The target was a GLPGLI family protein from Cyclobacterium.

Target sequence: MKAIVLTLLTTVIGTVAWAQGIQGEITSHPKKAMDMVLMPFGLDHSIIAGQVDKKGVFSIELGGKDTQKVPQDVKSMFMSDLFFNFHFRCGNGDDFGEYRDVPAARIDYVRLLQKGQWAGTVFMVSDENLIPWLEDEAYQPAVKGTFWEVLYLEDELTVSASCTSSKFVDADTNVDVTYAYELALKPGFNWVEYQIEEVYQTEDDQMAAFPSKVKITNLSDPSKIKWIGKYY

Starting minibinder sequence: GFIYELFKGLPNPSKLEKRAIEKSQQLFEYIEARFPEDLVENVRREAERKRKVEGVSPQPMMQDLEKMMNKAALEDDLRKRQ

In silico complex, binder last:
Amino acid sequence: MKAIVLTLLTTVIGTVAWAQGIQGEITSHPKKAMDMVLMPFGLDHSIIAGQVDKKGVFSIELGGKDTQKVPQDVKSMFMSDLFFNFHFRCGNGDDFGEYRDVPAARIDYVRLLQKGQWAGTVFMVSDENLIPWLEDEAYQPAVKGTFWEVLYLEDELTVSASCTSSKFVDADTNVDVTYAYELALKPGFNWVEYQIEEVYQTEDDQMAAFPSKVKITNLSDPSKIKWIGKYY
Amino acid sequence: GFIYELFKGLPNPSKLEKRAIEKSQQLFEYIEARFPEDLVENVRREAERKRKVEGVSPQPMMQDLEKMMNKAALEDDLRKRQ
Repeated sequence: MKAIVLTLLTTVIGTVAWAQGIQGEITSHPKKAMDMVLMPFGLDHSIIAGQVDKKGVFSIELGGKDTQKVPQDVKSMFMSDLFFNFHFRCGNGDDFGEYRDVPAARIDYVRLLQKGQWAGTVFMVSDENLIPWLEDEAYQPAVKGTFWEVLYLEDELTVSASCTSSKFVDADTNVDVTYAYELALKPGFNWVEYQIEEVYQTEDDQMAAFPSKVKITNLSDPSKIKWIGKYY
Repeated sequence: GFIYELFKGLPNPSKLEKRAIEKSQQLFEYIEARFPEDLVENVRREAERKRKVEGVSPQPMMQDLEKMMNKAALEDDLRKRQ
């Protein structure tokens, strides 16, 4: 006759700590431990966001990174209008309204440093065929897929906007390109997801195929990211 | 300054374009103060080419300068390693 009533008090502890980090493996790594670094504020104020081990396994976390030690005049130098910090833009940003001019900084890829020296970059893509285009958009064809960048800002804001512009292909041909933004941005570093939904295919004697419909949102599913390293 | 001179012929720049030119000039001055003169000269030549040959507008120039800065920094770092 011994009933120990174990009252399991399940406190719903927020998942904030676990939801802030991403773990994975970087392709073709050089068997060296490296720092994963964001460099939004020039060359002297890098932010260590994660680490890669000798097996290429990494952990990266954008939340809670302290930028208060960066002098404000340095931050101001490298921050520019929010509109200019998106990979895709059309018009003059009027559709952004009052948020067009909010200061922000863009990080288009994560840097790898070994013992403080530049060792490579990490592309964040759904398909490795996006990388040639990301490196040379004027001359390499775009493909459908998703890529990710990082956006820094100091204010909380929501961006809900779209724009359409007409892109000249040749004397008789214009193509509408459409960019749609739906972002809930927090102070600090934010993942930004660029989904290329449509690509205008061009002829051999025209410009390279280019994205014609892009959706720009918060990170939806970190497991879709392929972490592809390019090393020096 | 160098960036202001590159955009001197731009007719009636918008408020947004003027701000982009100002930020680009500030970034170029950071680059100029940071690197050996030969790497700064590479940045000048590439910025001139982008403006005069490719017709780059003020807004893209700032992003192009950031890329040039990163390339110069990588080259400077590699030289120091041998």

All structures and binding outcomes were computed predictions rather than measurements.

The first design carried Q59→E in binder helix 4, where glutamine had rested against target F84. The binder ended up with about the same predicted affinity. Glutamate, similar in shape, kept that contact, although binder N70 lost a hydrogen bond to target R111. The starting sequence remained the running best.

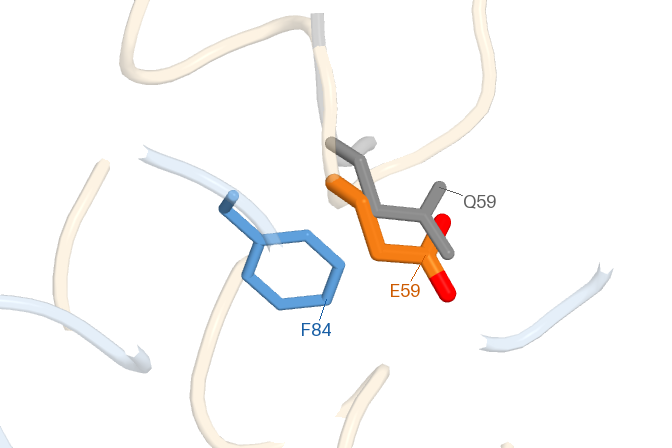
Q59→E beside target F84, with the old side chain gray, the new one orange and the target residue blue. In every panel, a dashed line is a polar contact in that particular model; the discussion ignores those that don't recur across predictions.

D77→A shortened a helix 4 aspartate that had only grazed target Q117 and W118. With this replacement, the modelled complex seemed just as tightly bound. Alanine made no steady contact, binder L78 reached target Y232, and binder R81 left target Q117. The aspartate apparently contributed little here, and the replacement was not kept.

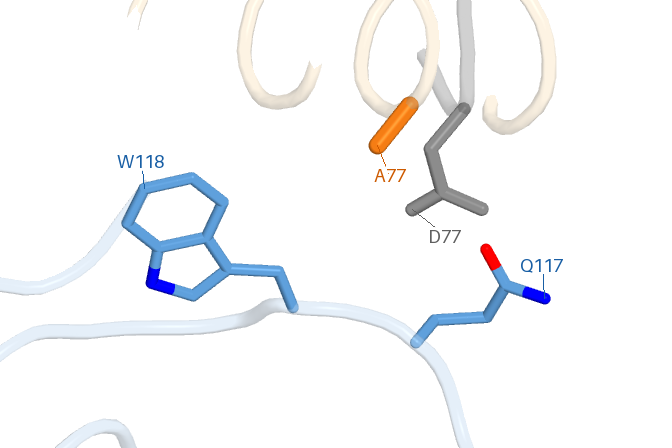
D77→A beside target Q117 and W118.

M62→H replaced a helix 4 methionine in marginal contact with target M77, F78 and S80. The predicted outcome was a gain of affinity. Histidine packed against F78 and hydrogen-bonded to the M77 backbone, while binder R34 lost its packing on target L43. A ring offering both a flat face and polar nitrogens probably suited this site, and the design became the running best.

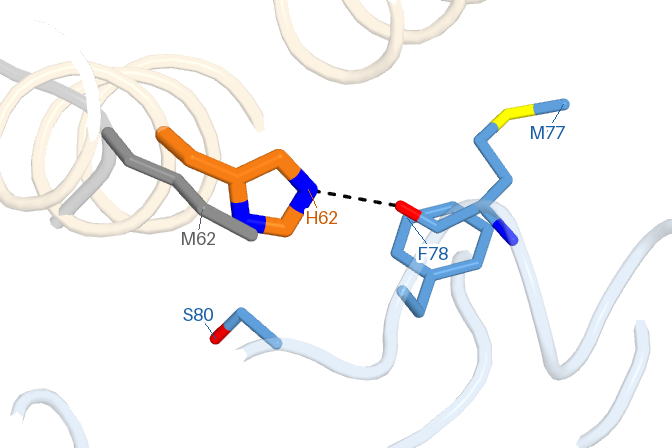
M62→H beside target M77, F78 and S80.

In helix 2, L16→V shortened a leucine that lay against target D101. The computed result for engagement of the target was essentially no change. Valine touched target F84 and R100 instead, apparently an even exchange, and leucine was retained.

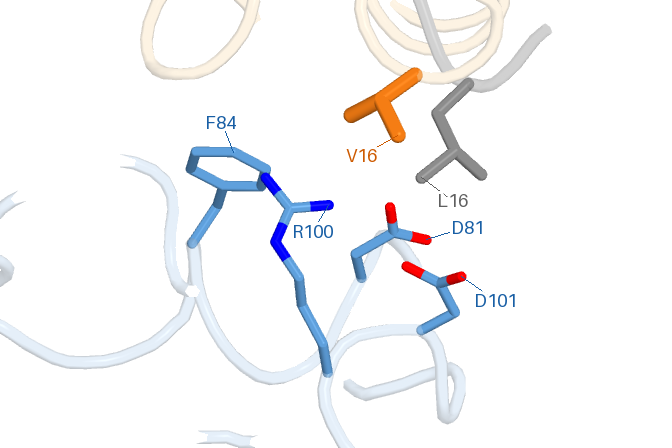
L16→V beside target D81, F84, R100 and D101.

M69→F altered a helix 4 methionine seated against target L43 and F78. This variant was predicted to bind far worse. Phenylalanine exchanged both partners for target G42, and binder Y30 lost its packing on L43, although binder D77 gained a hydrogen bond to the target W118 backbone. The rigid ring probably could not fit where the flexible methionine had, and it was dropped.

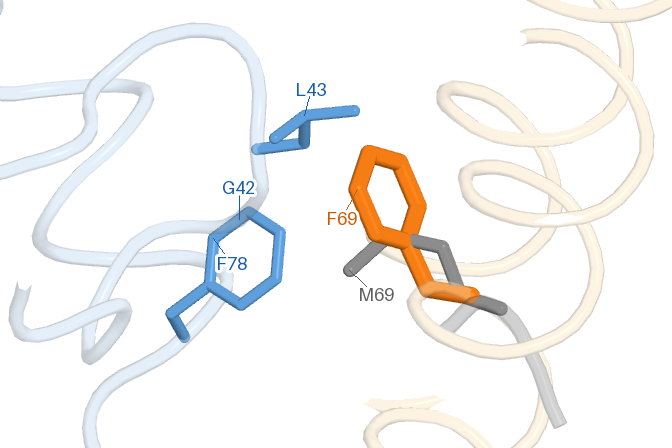
M69→F beside target G42, L43 and F78.

R81→L, at the end of helix 4, removed an arginine hydrogen-bonded to the backbone of target W118. The running best remained by far the better predicted binder. The pose shifted, leaving leucine only brushing target G91, and binder Y30 no longer packed against target L43. A polar residue here may have helped position the helix end.

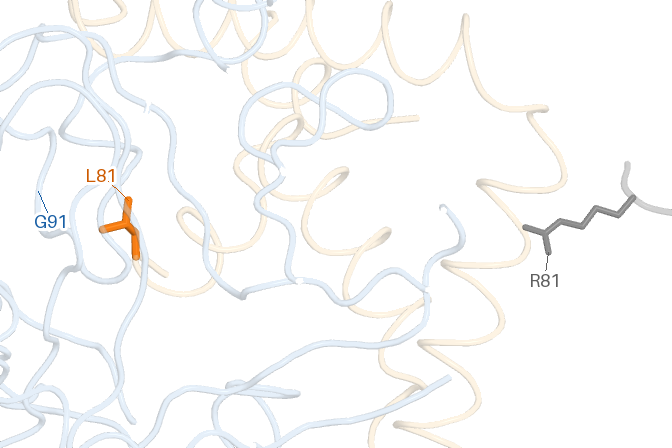
R81→L near target G91, with the old binder laid onto the new pose.

Y30→W enlarged a helix 2 tyrosine that packed against target L43, M77 and F78 and hydrogen-bonded to D44 and the L43 backbone. The binder ended up with weaker predicted binding. Tryptophan preserved the packing but not the hydrogen bonds, and binder Q63 lost its bond to target S80. The tyrosine hydroxyl seemed to matter, and Y30 stayed.

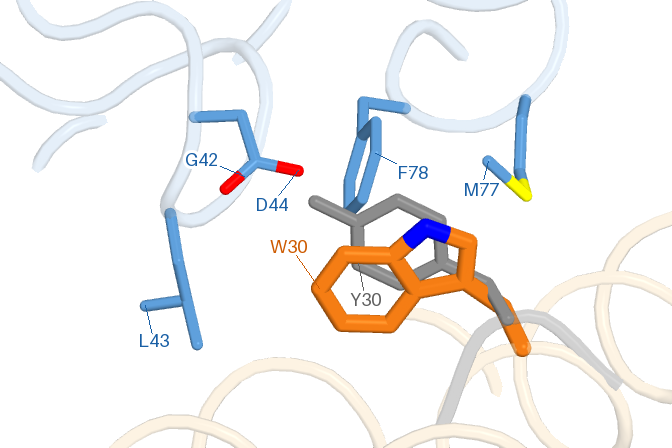
Y30→W beside target L43, D44, M77 and F78.

Q59→R placed a positive charge where glutamine met target F84. With arginine, the modelled complex seemed more loosely bound. The F84 contact survived, but the bond from binder Q63 to target S80 did not. Since glutamate had been tolerated, arginine's length or its charge near target R89 may have been responsible. It was not kept.

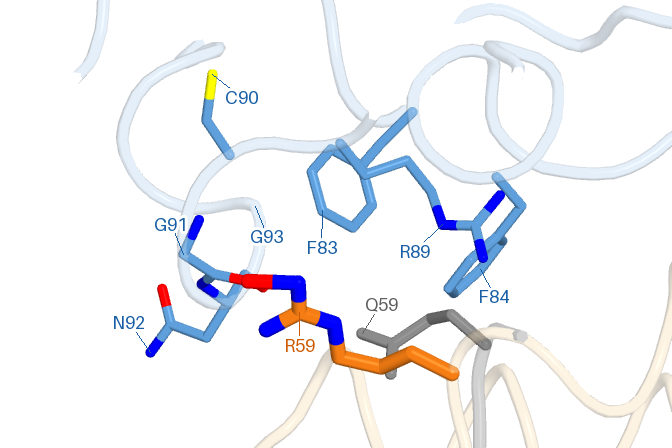
Q59→R near target F83, F84 and R89, with the old binder laid onto the new pose.

Y30→L put an aliphatic side chain in place of the tyrosine that bridged target L43, D44, M77 and F78. The prediction was a large loss of affinity. No reliable bound arrangement emerged, so new contacts could not be assigned. Removing both ring and hydroxyl plausibly cost more than the change to tryptophan had, and tyrosine was retained.

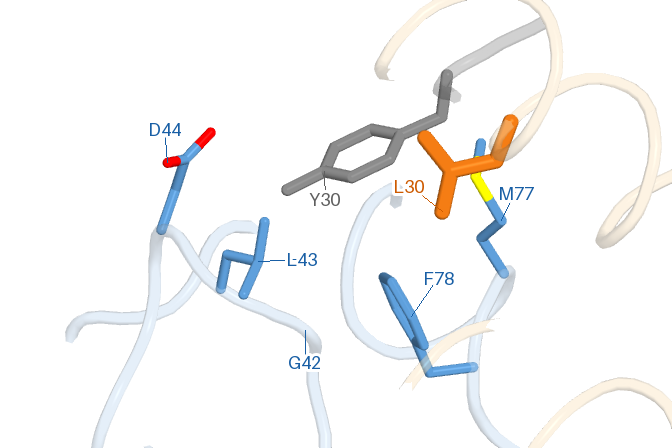
Y30→L with target L43, D44, M77 and F78.

The next design combined Q63→M and D77→L in helix 4. The glutamine had hydrogen-bonded to target S80 and N85, while the aspartate lay at the fringe of target Q117 and W118. The outcome for predicted engagement was a large loss. The binder could not be placed with confidence, and neither replacement was kept. Losing the glutamine's hydrogen bonds was a plausible cause, but neither change was examined alone.

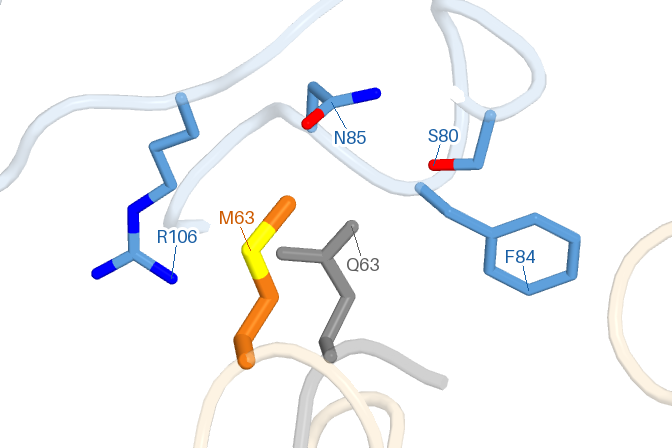
Q63→M with target S80, F84, N85 and R106.

L74→F enlarged a helix 4 leucine resting on target W118 and Y232. For this variant, the interface was predicted to bind worse. Phenylalanine kept both partners, but binder Q63 lost its bond to target S80. The added bulk may have disturbed the seating of the helix, and the design was set aside.

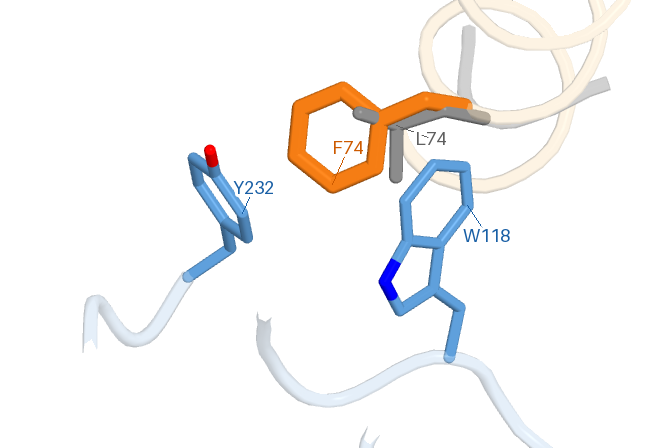
L74→F beside target W118 and Y232.

L74→T put a smaller, polar residue in place of the same leucine against target W118 and Y232. The running best remained the stronger predicted binder. Threonine reached only Y232, suggesting that it offered too little nonpolar surface to cover both rings.

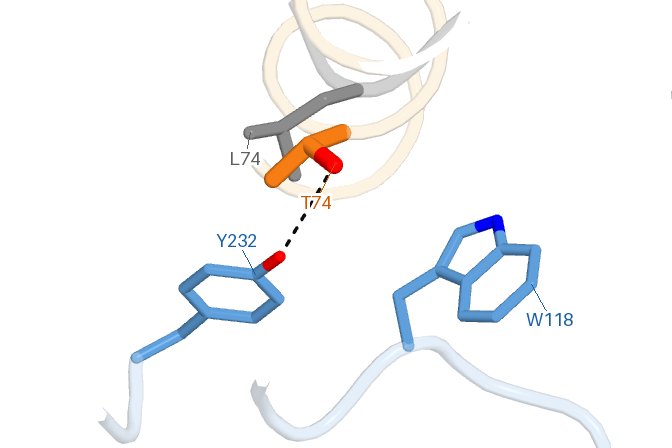
L74→T beside target W118 and Y232.

N70→L replaced a helix 4 asparagine that, in the running best, scarcely reached target L43, R111 and W118. The binder ended up with stronger predicted binding. Leucine packed against target M39, binder M69 gained contact with target G42, and binder D77 packed against target W118 and hydrogen-bonded to its backbone. A nonpolar side chain probably filled this largely hydrophobic patch better. The design became the running best, now carrying H62 and L70.

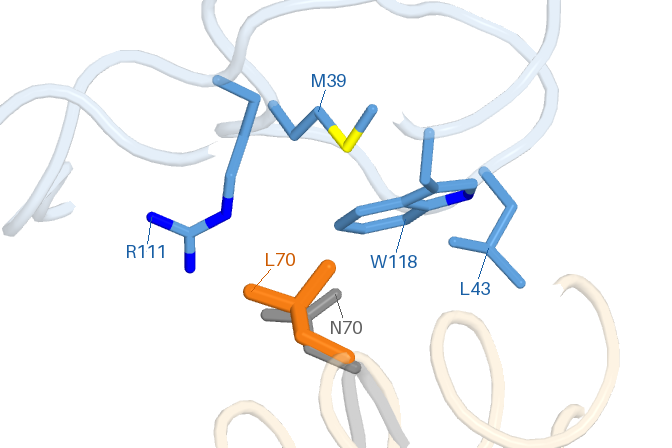
N70→L beside target M39, L43, R111 and W118.

On that background, L74→V trimmed the leucine contacting target W118 and Y232. With valine, the modelled complex seemed about as tightly bound. Both contacts persisted, and binder L78 also met Y232. The contrast with similarly sized threonine suggested a preference for nonpolar character, although the backgrounds differed. Leucine was retained.

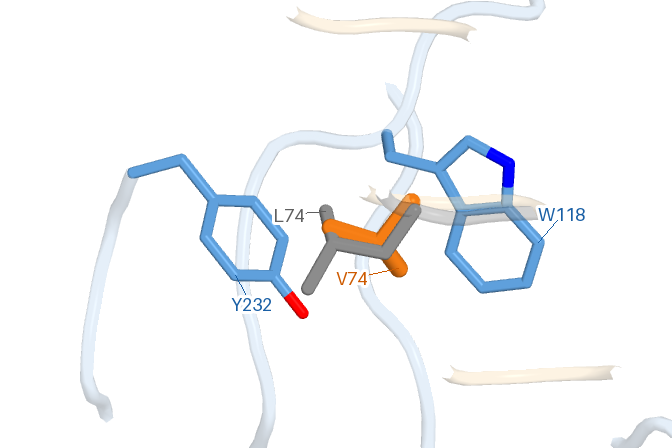
L74→V beside target W118 and Y232.

L16→S in helix 2 and E66→K in helix 4 were made together, where leucine had touched target D101 and glutamate had lain against target F78. A gain of affinity was predicted. Serine hydrogen-bonded to target D81, and lysine kept the F78 packing while bonding to its backbone. Binder R19 gained a salt bridge with D101, and binder Q63 packed against target N85. Better polar complementarity was a likely reason, though neither replacement could be credited alone. Both entered the running best.

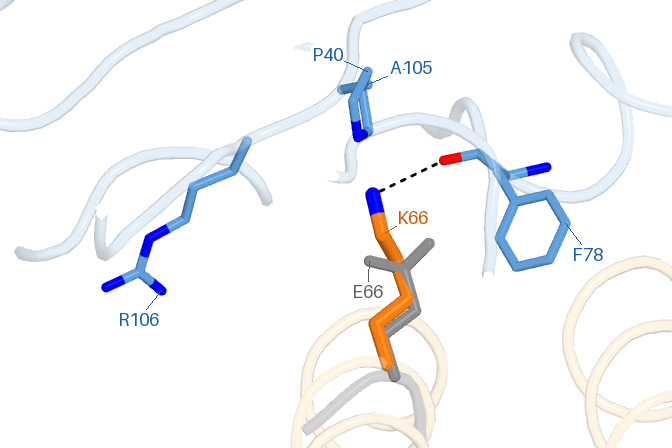
E66→K beside target P40, F78, A105 and R106.

A73→Q lengthened a helix 4 alanine facing target L43 and W118. This variant was predicted to bind no differently. Glutamine kept both contacts, so the site apparently had room for it. Binder K23 gained packing on target M79, whereas binder Q63 and D77 lost theirs on target N85 and W118, respectively. Alanine stayed.

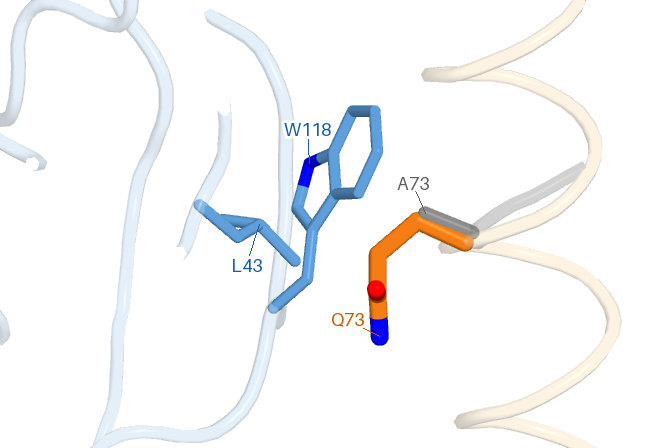
A73→Q beside target L43 and W118.

K50→L changed a helix 3 lysine that had no lasting contact with the target. The running best was roughly matched in predicted binding and remained in place. Leucine made no stable contact either, as expected away from the interface. Binder R19 gained packing on target D101 and binder K66 lost it on target F78, with no evident net effect.

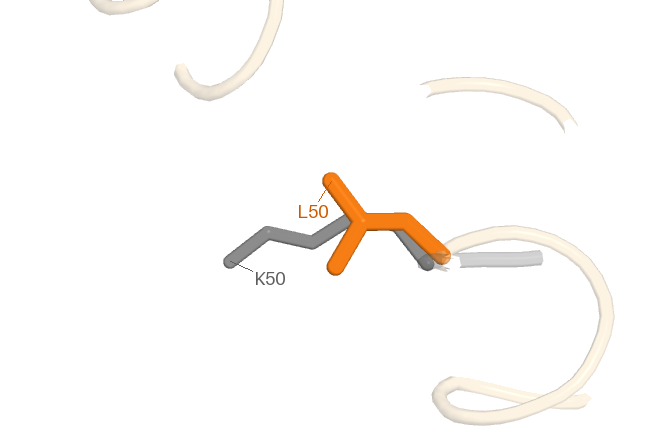
K50→L, with no target residue close enough to be drawn.

R81→H exchanged the arginine bonded to the target W118 backbone for a shorter polar residue. The computed result for engagement was no appreciable change, and arginine was retained. Histidine lost the hydrogen bond and packed against target Q117. Although the background had changed, this suggested that losing the bond did not by itself explain the earlier result with leucine.

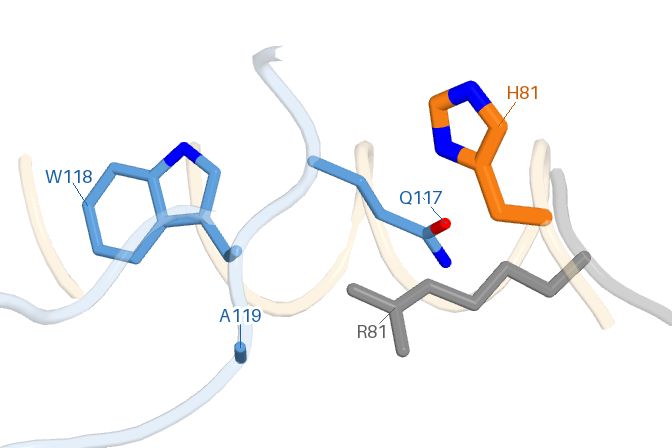
R81→H beside target Q117, W118 and A119.

The best design overall carried L16→S, M62→H, E66→K and N70→L. Its interface was modelled with confidence, and it was predicted to bind far better than the starting sequence.

Final sequence: GFIYELFKGLPNPSKSEKRAIEKSQQLFEYIEARFPEDLVENVRREAERKRKVEGVSPQPMHQDLKKMMLKAALEDDLRKRQ

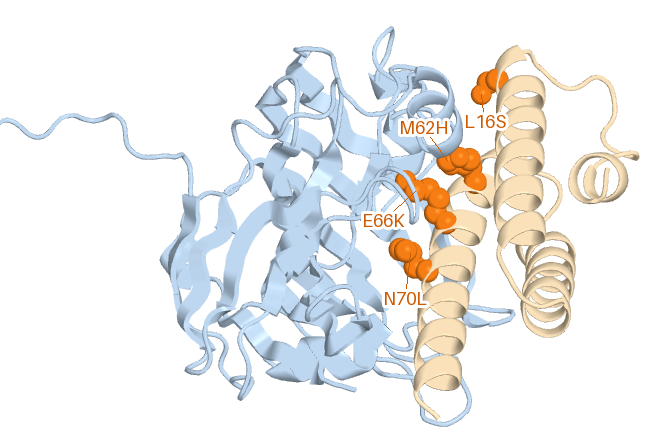
The whole final complex, with the target pale blue, the binder pale orange and side chains that differ from the start as orange spheres.

The predictions favored a binder whose helices 2 and 4 covered the target's hydrophobic residues and hydrogen-bonded to the backbone beside them. Around target L43, M77 and F78, this meant tyrosine at binder position 30, histidine at 62 and flexible methionine at 69. Toward target M39, W118 and Y232, it meant aliphatic residues, with leucine at 70 and leucine or valine at 74. The favored polar set included binder Q63 against target S80 and N85, S16 and K66 as a pair, and arginine or histidine at 81. Binder R19 formed salt bridges with target D81 and D101, as did binder R34 with target D44, but neither arginine was varied.

The predictions disfavored tryptophan and especially leucine at binder position 30, phenylalanine at 69 or 74, threonine at 74, arginine at 59, leucine at 81, and methionine at 63 combined with leucine at 77. Added hydrophobicity was favored where an underused polar residue faced a nonpolar patch, but not where it displaced an existing hydrogen bond.